# Side chains at the interface of a minibinder and GrdX

One arginine of GrdX, a protein from Flavonifractor, meets the starting binder in two ways: it pairs with a glutamate, and it offers a packing surface to a leucine and an alanine. The binder is a 90-residue miniprotein that presents two helices to this target. All structures and outcomes described here are computed, and none is an experimental measurement.

Target sequence: MGYTVVTNNVLCRDRFQGEYDVVYNEDWSYLDVLYQVRDLVQKGAILITHPMAGSLKPNQTPFRSVVIGTFTMEDKEPWEDIMLMENSIESCQKFLRGRPLPDYAENIKKDFRTLDLSFIEGAMARAFRCPGITE

Starting binder: SEEEREEFKEEAREEFKLIVKRLLRLARDLAGFPVVFEFSVDFDDDGQLKVDVVIEYSNSEPAKFFAEIFDDLLEDLLEELNEAIEEALQ

Predicted structure:
Amino acid sequence: MGYTVVTNNVLCRDRFQGEYDVVYNEDWSYLDVLYQVRDLVQKGAILITHPMAGSLKPNQTPFRSVVIGTFTMEDKEPWEDIMLMENSIESCQKFLRGRPLPDYAENIKKDFRTLDLSFIEGAMARAFRCPGITE
Amino acid sequence: SEEEREEFKEEAREEFKLIVKRLLRLARDLAGFPVVFEFSVDFDDDGQLKVDVVIEYSNSEPAKFFAEIFDDLLEDLLEELNEAIEEALQ
Repeated sequence: MGYTVVTNNVLCRDRFQGEYDVVYNEDWSYLDVLYQVRDLVQKGAILITHPMAGSLKPNQTPFRSVVIGTFTMEDKEPWEDIMLMENSIESCQKFLRGRPLPDYAENIKKDFRTLDLSFIEGAMARAFRCPGITE
Repeated sequence: SEEEREEFKEEAREEFKLIVKRLLRLARDLAGFPVVFEFSVDFDDDGQLKVDVVIEYSNSEPAKFFAEIFDDLLEDLLEELNEAIEEALQ
């Protein structure tokens, strides 16, 4: 039983390896991360953090990290997480159709990586302290 | 307990301060000059987390883009943190 961090952010891979399972690929887009999470949720994983947690939109940031659980919770309806992932993917696609993600210089990407790590750390802390609170 | 409530509130305040500092770093790197001169993160009289910030930006496209990110994030993250504080204290 354990937690898995699905991410395209090297800072999150480095921060959580050794504590949790990490599914990481630096070449993944934000949307690719959501597809990976959706596929795992369809196979029975549960969402621990909201897949679009934080206020940065898919057309603003290139990075996304999501925490899932690979265990069963009796109180959680499986279809709720499946639908949340489908809605999140649709929302991500709508943002990208409205305005494409800018091609940022590396120093800007480093700032977004740090923000993504900060958001997921906060989301995990709230999820572990106050179960049932969504991001 | 009151001690646990204050601990949760201080953790949320520190989390938000850190995120704002990192946003200001992004603003400098994206806009090429400081866009914020002053900020503080405190609780108001109702116990709600709030931020006071003096922000300056130009009409440059990078500055406008950052302003969108900043406005969206401050409102959304503050709401999320204040909801979490209320639920954790109940």

That arginine is the target's R126. The site also takes in target R129, a largely hydrophobic helical face from I108 to F119, and loops around S55 and R99. Each round edits the template, meaning the best binder so far, and is compared with it.

## The edges of the interface

Round 1 combines D29N+F65W+D76T, and the predicted effect is negative. On helix 1, N29 replaces a like-charge approach to target D111 with a hydrogen bond. On helix 2, W65 keeps target Q60 and R99 but loses P102 and Y104, while position 76 still only grazes target S55. Binder L77 also leaves target F119. A poor fit of the larger ring is plausible, though no edit is isolated.

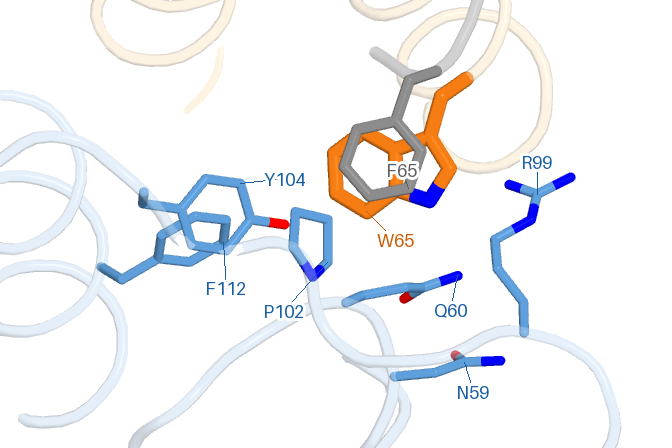
F65W with target Q60, R99, P102 and Y104, showing the old side chain in gray, the new one in orange and target residues in blue. These views use one predicted model apiece and draw its polar contacts as dashes; a bond that most other predictions lack is treated as absent in the text.

In round 2, A88L leaves the prediction about the same. Near the end of helix 2, the alanine has no stable partner, and the leucine just brushes target C130. Binder L77 loses its packing on target F119. The starting design remains the template.

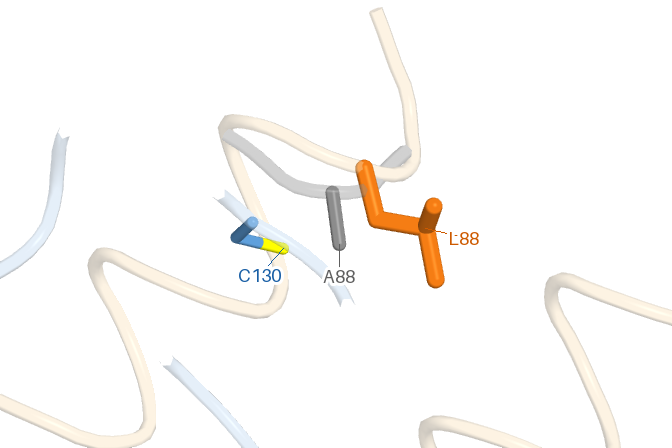
A88L beside target C130.

E80Q, in round 3, is also predicted to make little difference. The helix 2 glutamate grazes target G54, and the glutamine grazes G54 and S55. The charge appears to matter little in this template, and the edit is not kept.

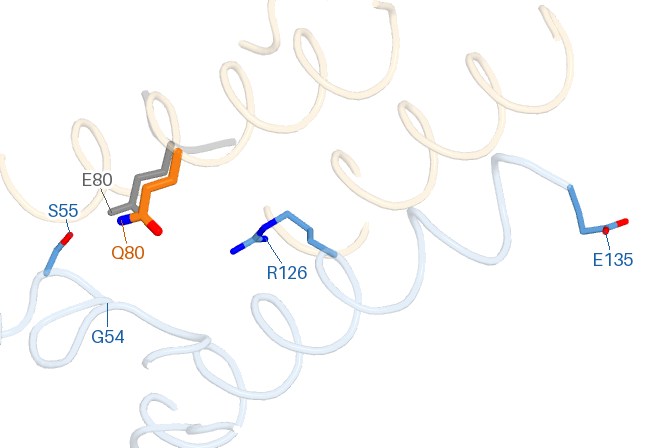
E80Q with target G54, S55, R126 and E135.

Round 4 tries D29N+D72E+A88Y, which comes out level in the prediction. N29 again hydrogen-bonds to target D111, the longer E72 forms a salt bridge with target K57, and Y88 packs against target R129 and C130. Each contact looks chemically reasonable, yet together they bring no net gain, and the template stands.

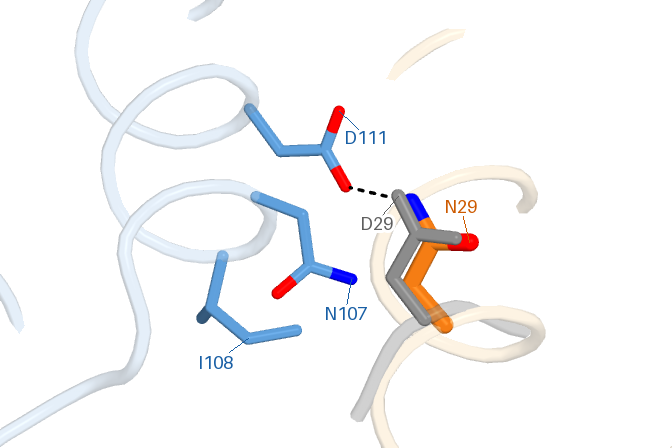
D29N near target N107, I108 and D111.

## The middle of the site

Round 5 makes L18A, which is expected to hurt badly. The helix 1 leucine has only a glancing contact with target S118, yet the variant yields no reliable binding pose. So small a contact does not explain the result; the leucine may instead support the binder's own structure.

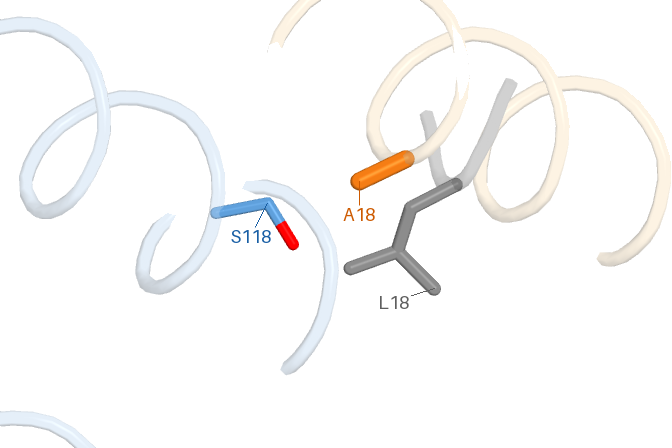
L18A beside target S118.

With L73A in round 6, the binder is predicted to bind better. The helix 2 leucine packs against target S55, L56 and F119, whereas the alanine only skims them. Since less contact is favored here, the leucine may crowd this spot, and a methyl group may let the helix settle more comfortably. L73A enters the template.

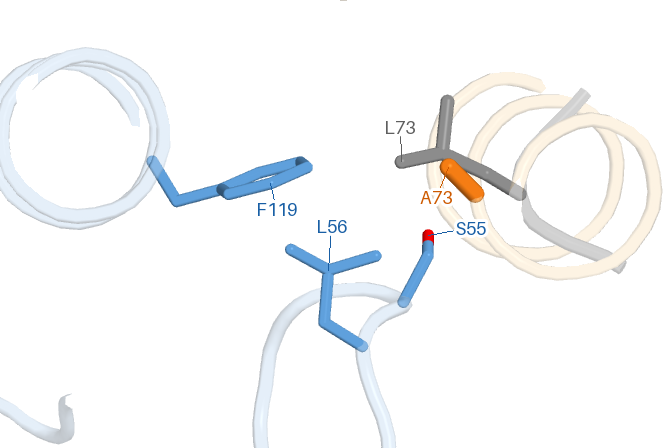
L73A with target S55, L56 and F119.

L30M+L77W+L81E comes out behind in the prediction in round 7. M30 keeps target I108 but loses Y104, and W77 packs on target F119 as the leucine does. E81 gives up the leucine's packing on target R126 and forms no salt bridge in its place. Binder E15 and E80 lose their contacts with R126 too. Disruption around that arginine is a possible cause, but the edits cannot be separated.

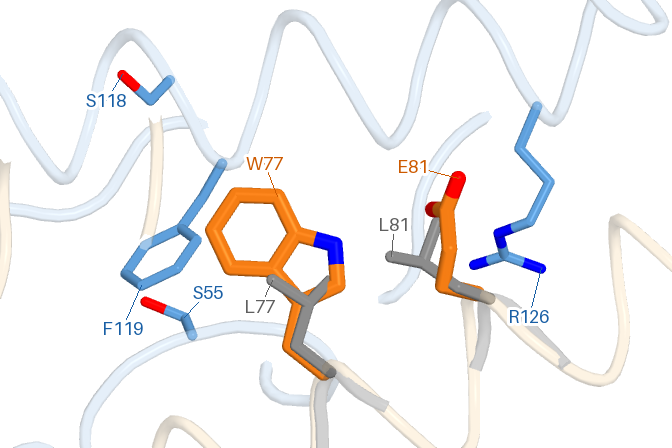
L77W and L81E with target S55, S118, F119 and R126.

## Toward the target's C-terminal end

Round 8 introduces E4A+E83W+L89R, and the predicted effect is positive. Positions 4 and 89 have no lasting target contact before or after. At 83, on helix 2, a glutamate without a partner becomes a tryptophan that packs on target I133. Binder E87 gains packing on target C130, while L77 leaves target F119. The large ring suits a hydrophobic neighbor, although its share of the gain is untested. All three edits are carried forward.

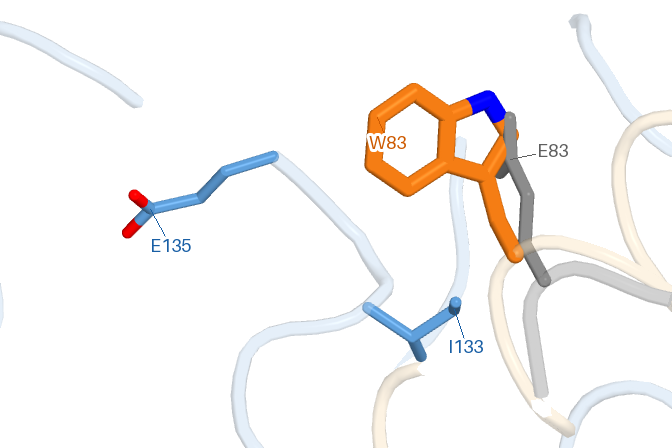
E83W with target I133 and E135.

A88L returns in round 9 and is expected to help. The alanine now grazes target C130, and the leucine packs against it, although binder E87 loses that contact and E80 loses a salt bridge to target R126. The same edit is neutral in round 2, so the intervening changes may have brought this end of helix 2 within useful reach of the cysteine. L88 joins the template.

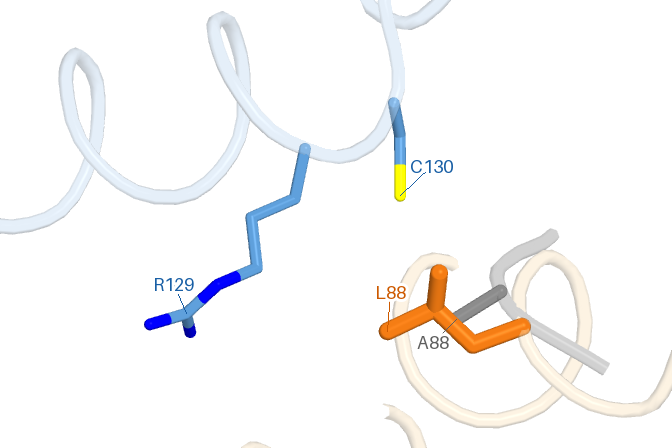
A88L with target R129 and C130.

In round 10, E15A is predicted to bind worse. The helix 1 glutamate forms a salt bridge with target R126, which alanine has neither the charge nor the length to maintain. Binder W83 also comes off target I133, suggesting that the ion pair helps position this end of the interface.

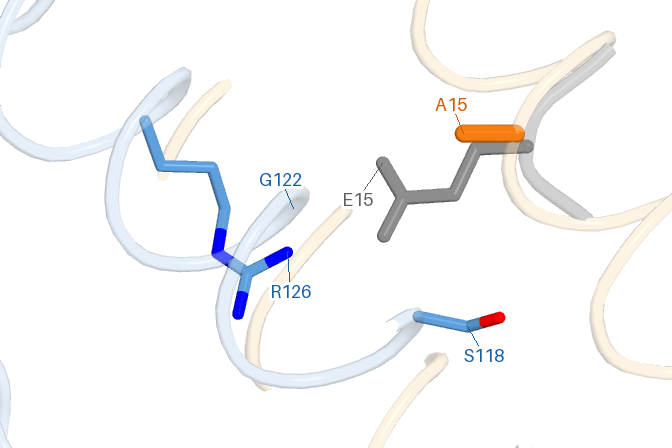
E15A with target S118, G122 and R126.

## The hydrophobic face and its neighboring loops

Round 11, D29E+I69V+L88H, comes out far behind in the prediction. E29 retains the like-charge approach to target D111 without the aspartate's packing. V69 still meets target L56 and Q60, but the more polar H88 only brushes target C130. Binder F8 loses target R126 and L26 loses target L115, while E80 regains its salt bridge to R126. Packing loosens in several places, and no single edit can be blamed.

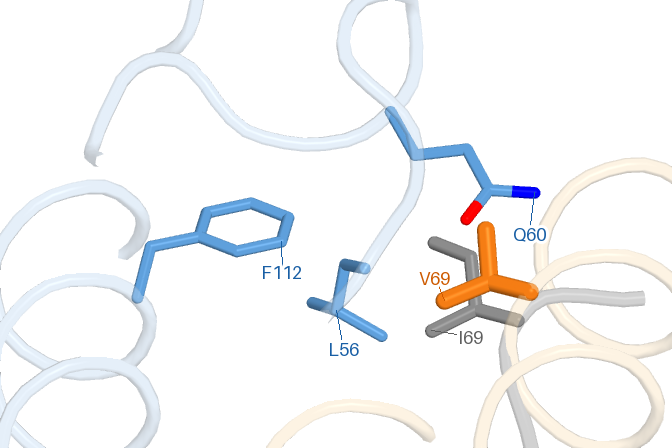
I69V with target L56, Q60 and F112.

For E15N+I69D+D72Q in round 12, the predicted effect is strongly negative. No dependable pose emerges, so the new contacts are unknown. In the template, E15 pairs with target R126, I69 packs on target L56 and Q60, and D72 hydrogen-bonds to Q60. Removing the ion pair and placing a charge beside a leucine could both contribute.

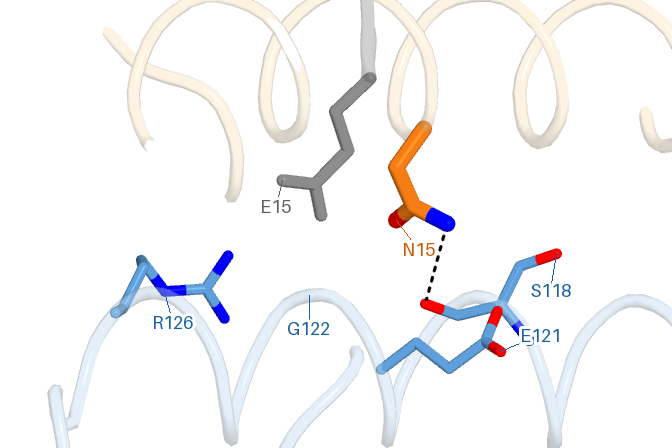
E15N with target S118, E121, G122 and R126.

Round 13 tests L26H, which is predicted to bind much worse. The helix 1 leucine lies against target D111, F112 and L115, and with histidine the complex cannot be placed with confidence. A flat, polar ring is probably a poor substitute for an aliphatic side chain on this mostly nonpolar surface.

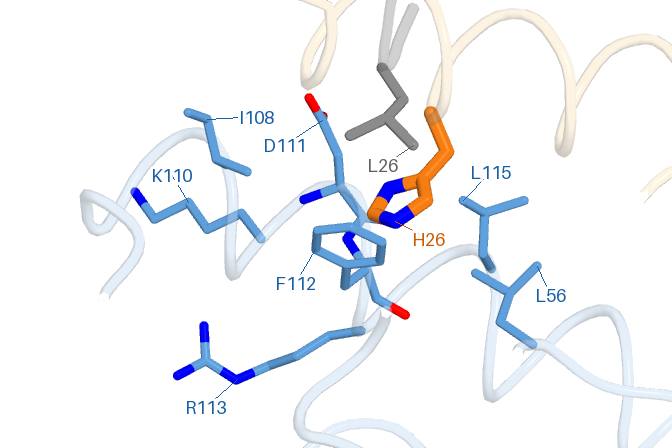
L26H laid onto the earlier design's pose, with target I108, D111, F112 and L115.

E68F, in round 14, is expected to hurt considerably. The helix 2 glutamate forms a salt bridge with target R99, which the phenylalanine hardly reaches. The binder shifts, and its I19, I69 and W83 lose target S118, L56 and I133, respectively. Such widespread losses suggest that this ion pair helps set the orientation of the whole binder.

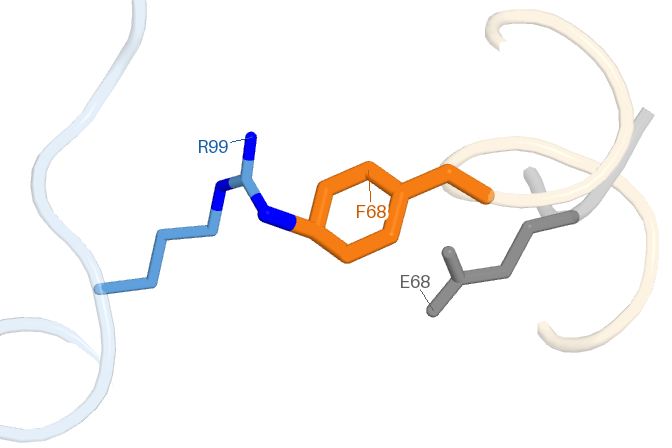
E68F near target R99, with the old binder laid onto the new pose.

The edit in round 15 is I19D, and it falls far behind in the prediction. The helix 1 isoleucine packs on target S118 and F119; the aspartate hydrogen-bonds to S118 and stays against F119. Binder A73 and D76 gain contacts with target S55, and E80 pairs with target R126, but I69 leaves target L56. The cost of burying a carboxylate beside an aromatic ring probably outweighs the new contacts.

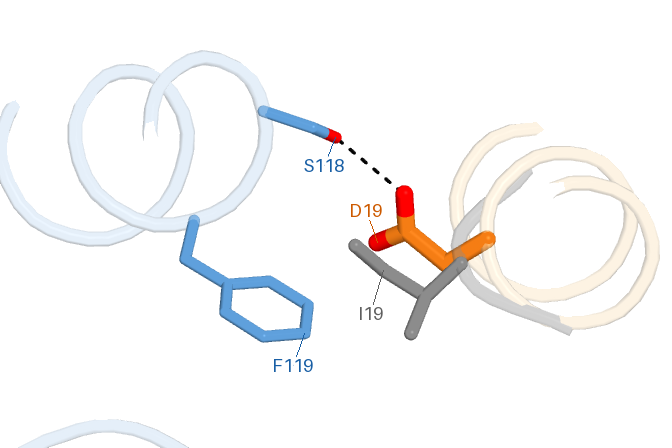
I19D with target S118 and F119.

In round 16, F65Y has a large negative predicted effect. The phenylalanine rests on target R99, P102 and Y104, whereas the tyrosine holds no consistent contact. Binder I69 also loses target L56, and A84 loses target R126. Together with the contacts that tryptophan loses in round 1, this suggests a niche with little tolerance for a larger or more polar ring.

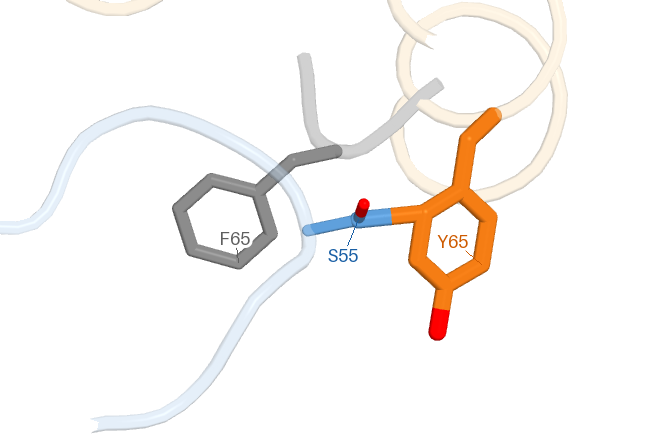
F65Y and target S55, with the old binder laid onto the new pose.

Round 17 makes A73T, which is predicted to bind far worse. The alanine skims target L56 and F119, while the threonine skims G54 and S55 instead. Binder I19 leaves target S118, I69 leaves target L56, and D72 loses its hydrogen bond to target Q60. Alanine thus leads both leucine and threonine, consistent with a tight space; threonine's branching may also suit the helix poorly.

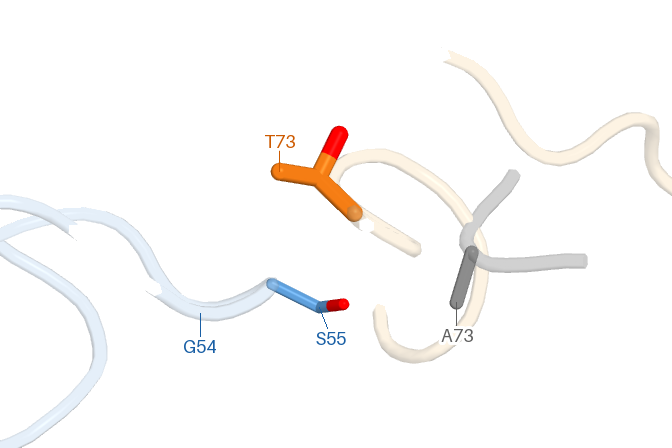
A73T with target G54 and S55, the old binder laid onto the new pose.

## Along helix 1

E11R+L23M+E87R, in round 18, is expected to hurt. R11 replaces a salt bridge to target R129 with a like charge and makes no stable contact. M23 keeps target L115 and adds L56, while R87, on helix 2, loses a faint contact with target C130. Binder E80 gains a salt bridge to target R126. Adding positive charge near the target's arginines is a likely liability, though neither reversal is tested alone.

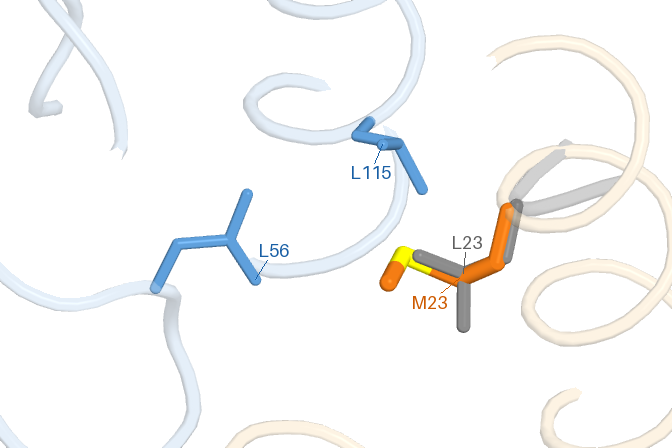
L23M with target L56 and L115.

Round 19 tries D29I, and the variant comes out far behind in the prediction. Isoleucine removes the like-charge approach to target D111 and packs on target I108 instead, but binder F65 loses target Y104 and W83 loses target I133. The local chemistry does not account for so large a drop, which may reflect a change in how the binder sits.

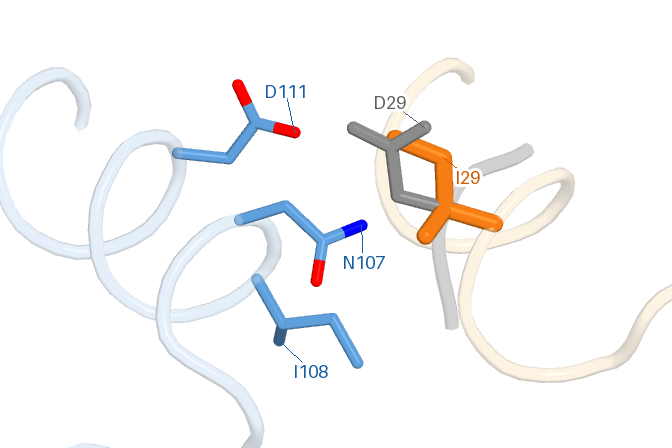
D29I with target N107, I108 and D111.

## The complete interface

The best design is the template from round 9, carrying E4A+L73A+E83W+A88L+L89R. It is predicted to bind far better than the starting design, and its interface is modelled with confidence.

Final binder: SEEAREEFKEEAREEFKLIVKRLLRLARDLAGFPVVFEFSVDFDDDGQLKVDVVIEYSNSEPAKFFAEIFDDALEDLLEELNWAIEELRQ

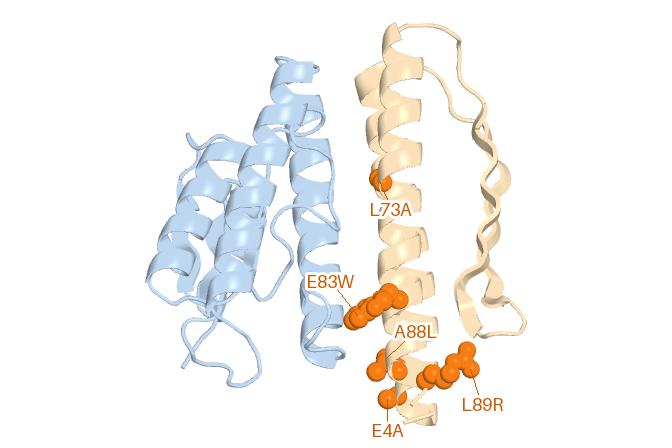
The final complex, with the target in pale blue, the binder in pale orange and side chains that differ from the start as orange spheres.

The predictions favor a nonpolar center flanked by charge pairs. Binder I19, L23, L26 and L30 cover the target surface from Y104 to F119, and polar replacements at 19 or 26 are strongly disfavored. Glutamates at binder positions 11, 15 and 68 meet target R129, R126 and R99, with single edits supporting the last two. Binder R25 also pairs with target D111, though it is never varied.

On helix 2, the predictions favor phenylalanine at 65, isoleucine at 69 against target L56, and a small alanine at 73. Farther along, L81 and A84 pack on target R126, while hydrophobic side chains reach target C130 and I133. Leucine at 88 is expected to help in the later template, and tryptophan at 83 is supported only as part of a combined change.

The changes to avoid are polar groups on the hydrophobic face, extra bulk at 65 or 73, and loss of the glutamates facing the target's arginines. The predictions also favor keeping binder L18, despite its slight contact, and D29, despite its like-charged neighbor.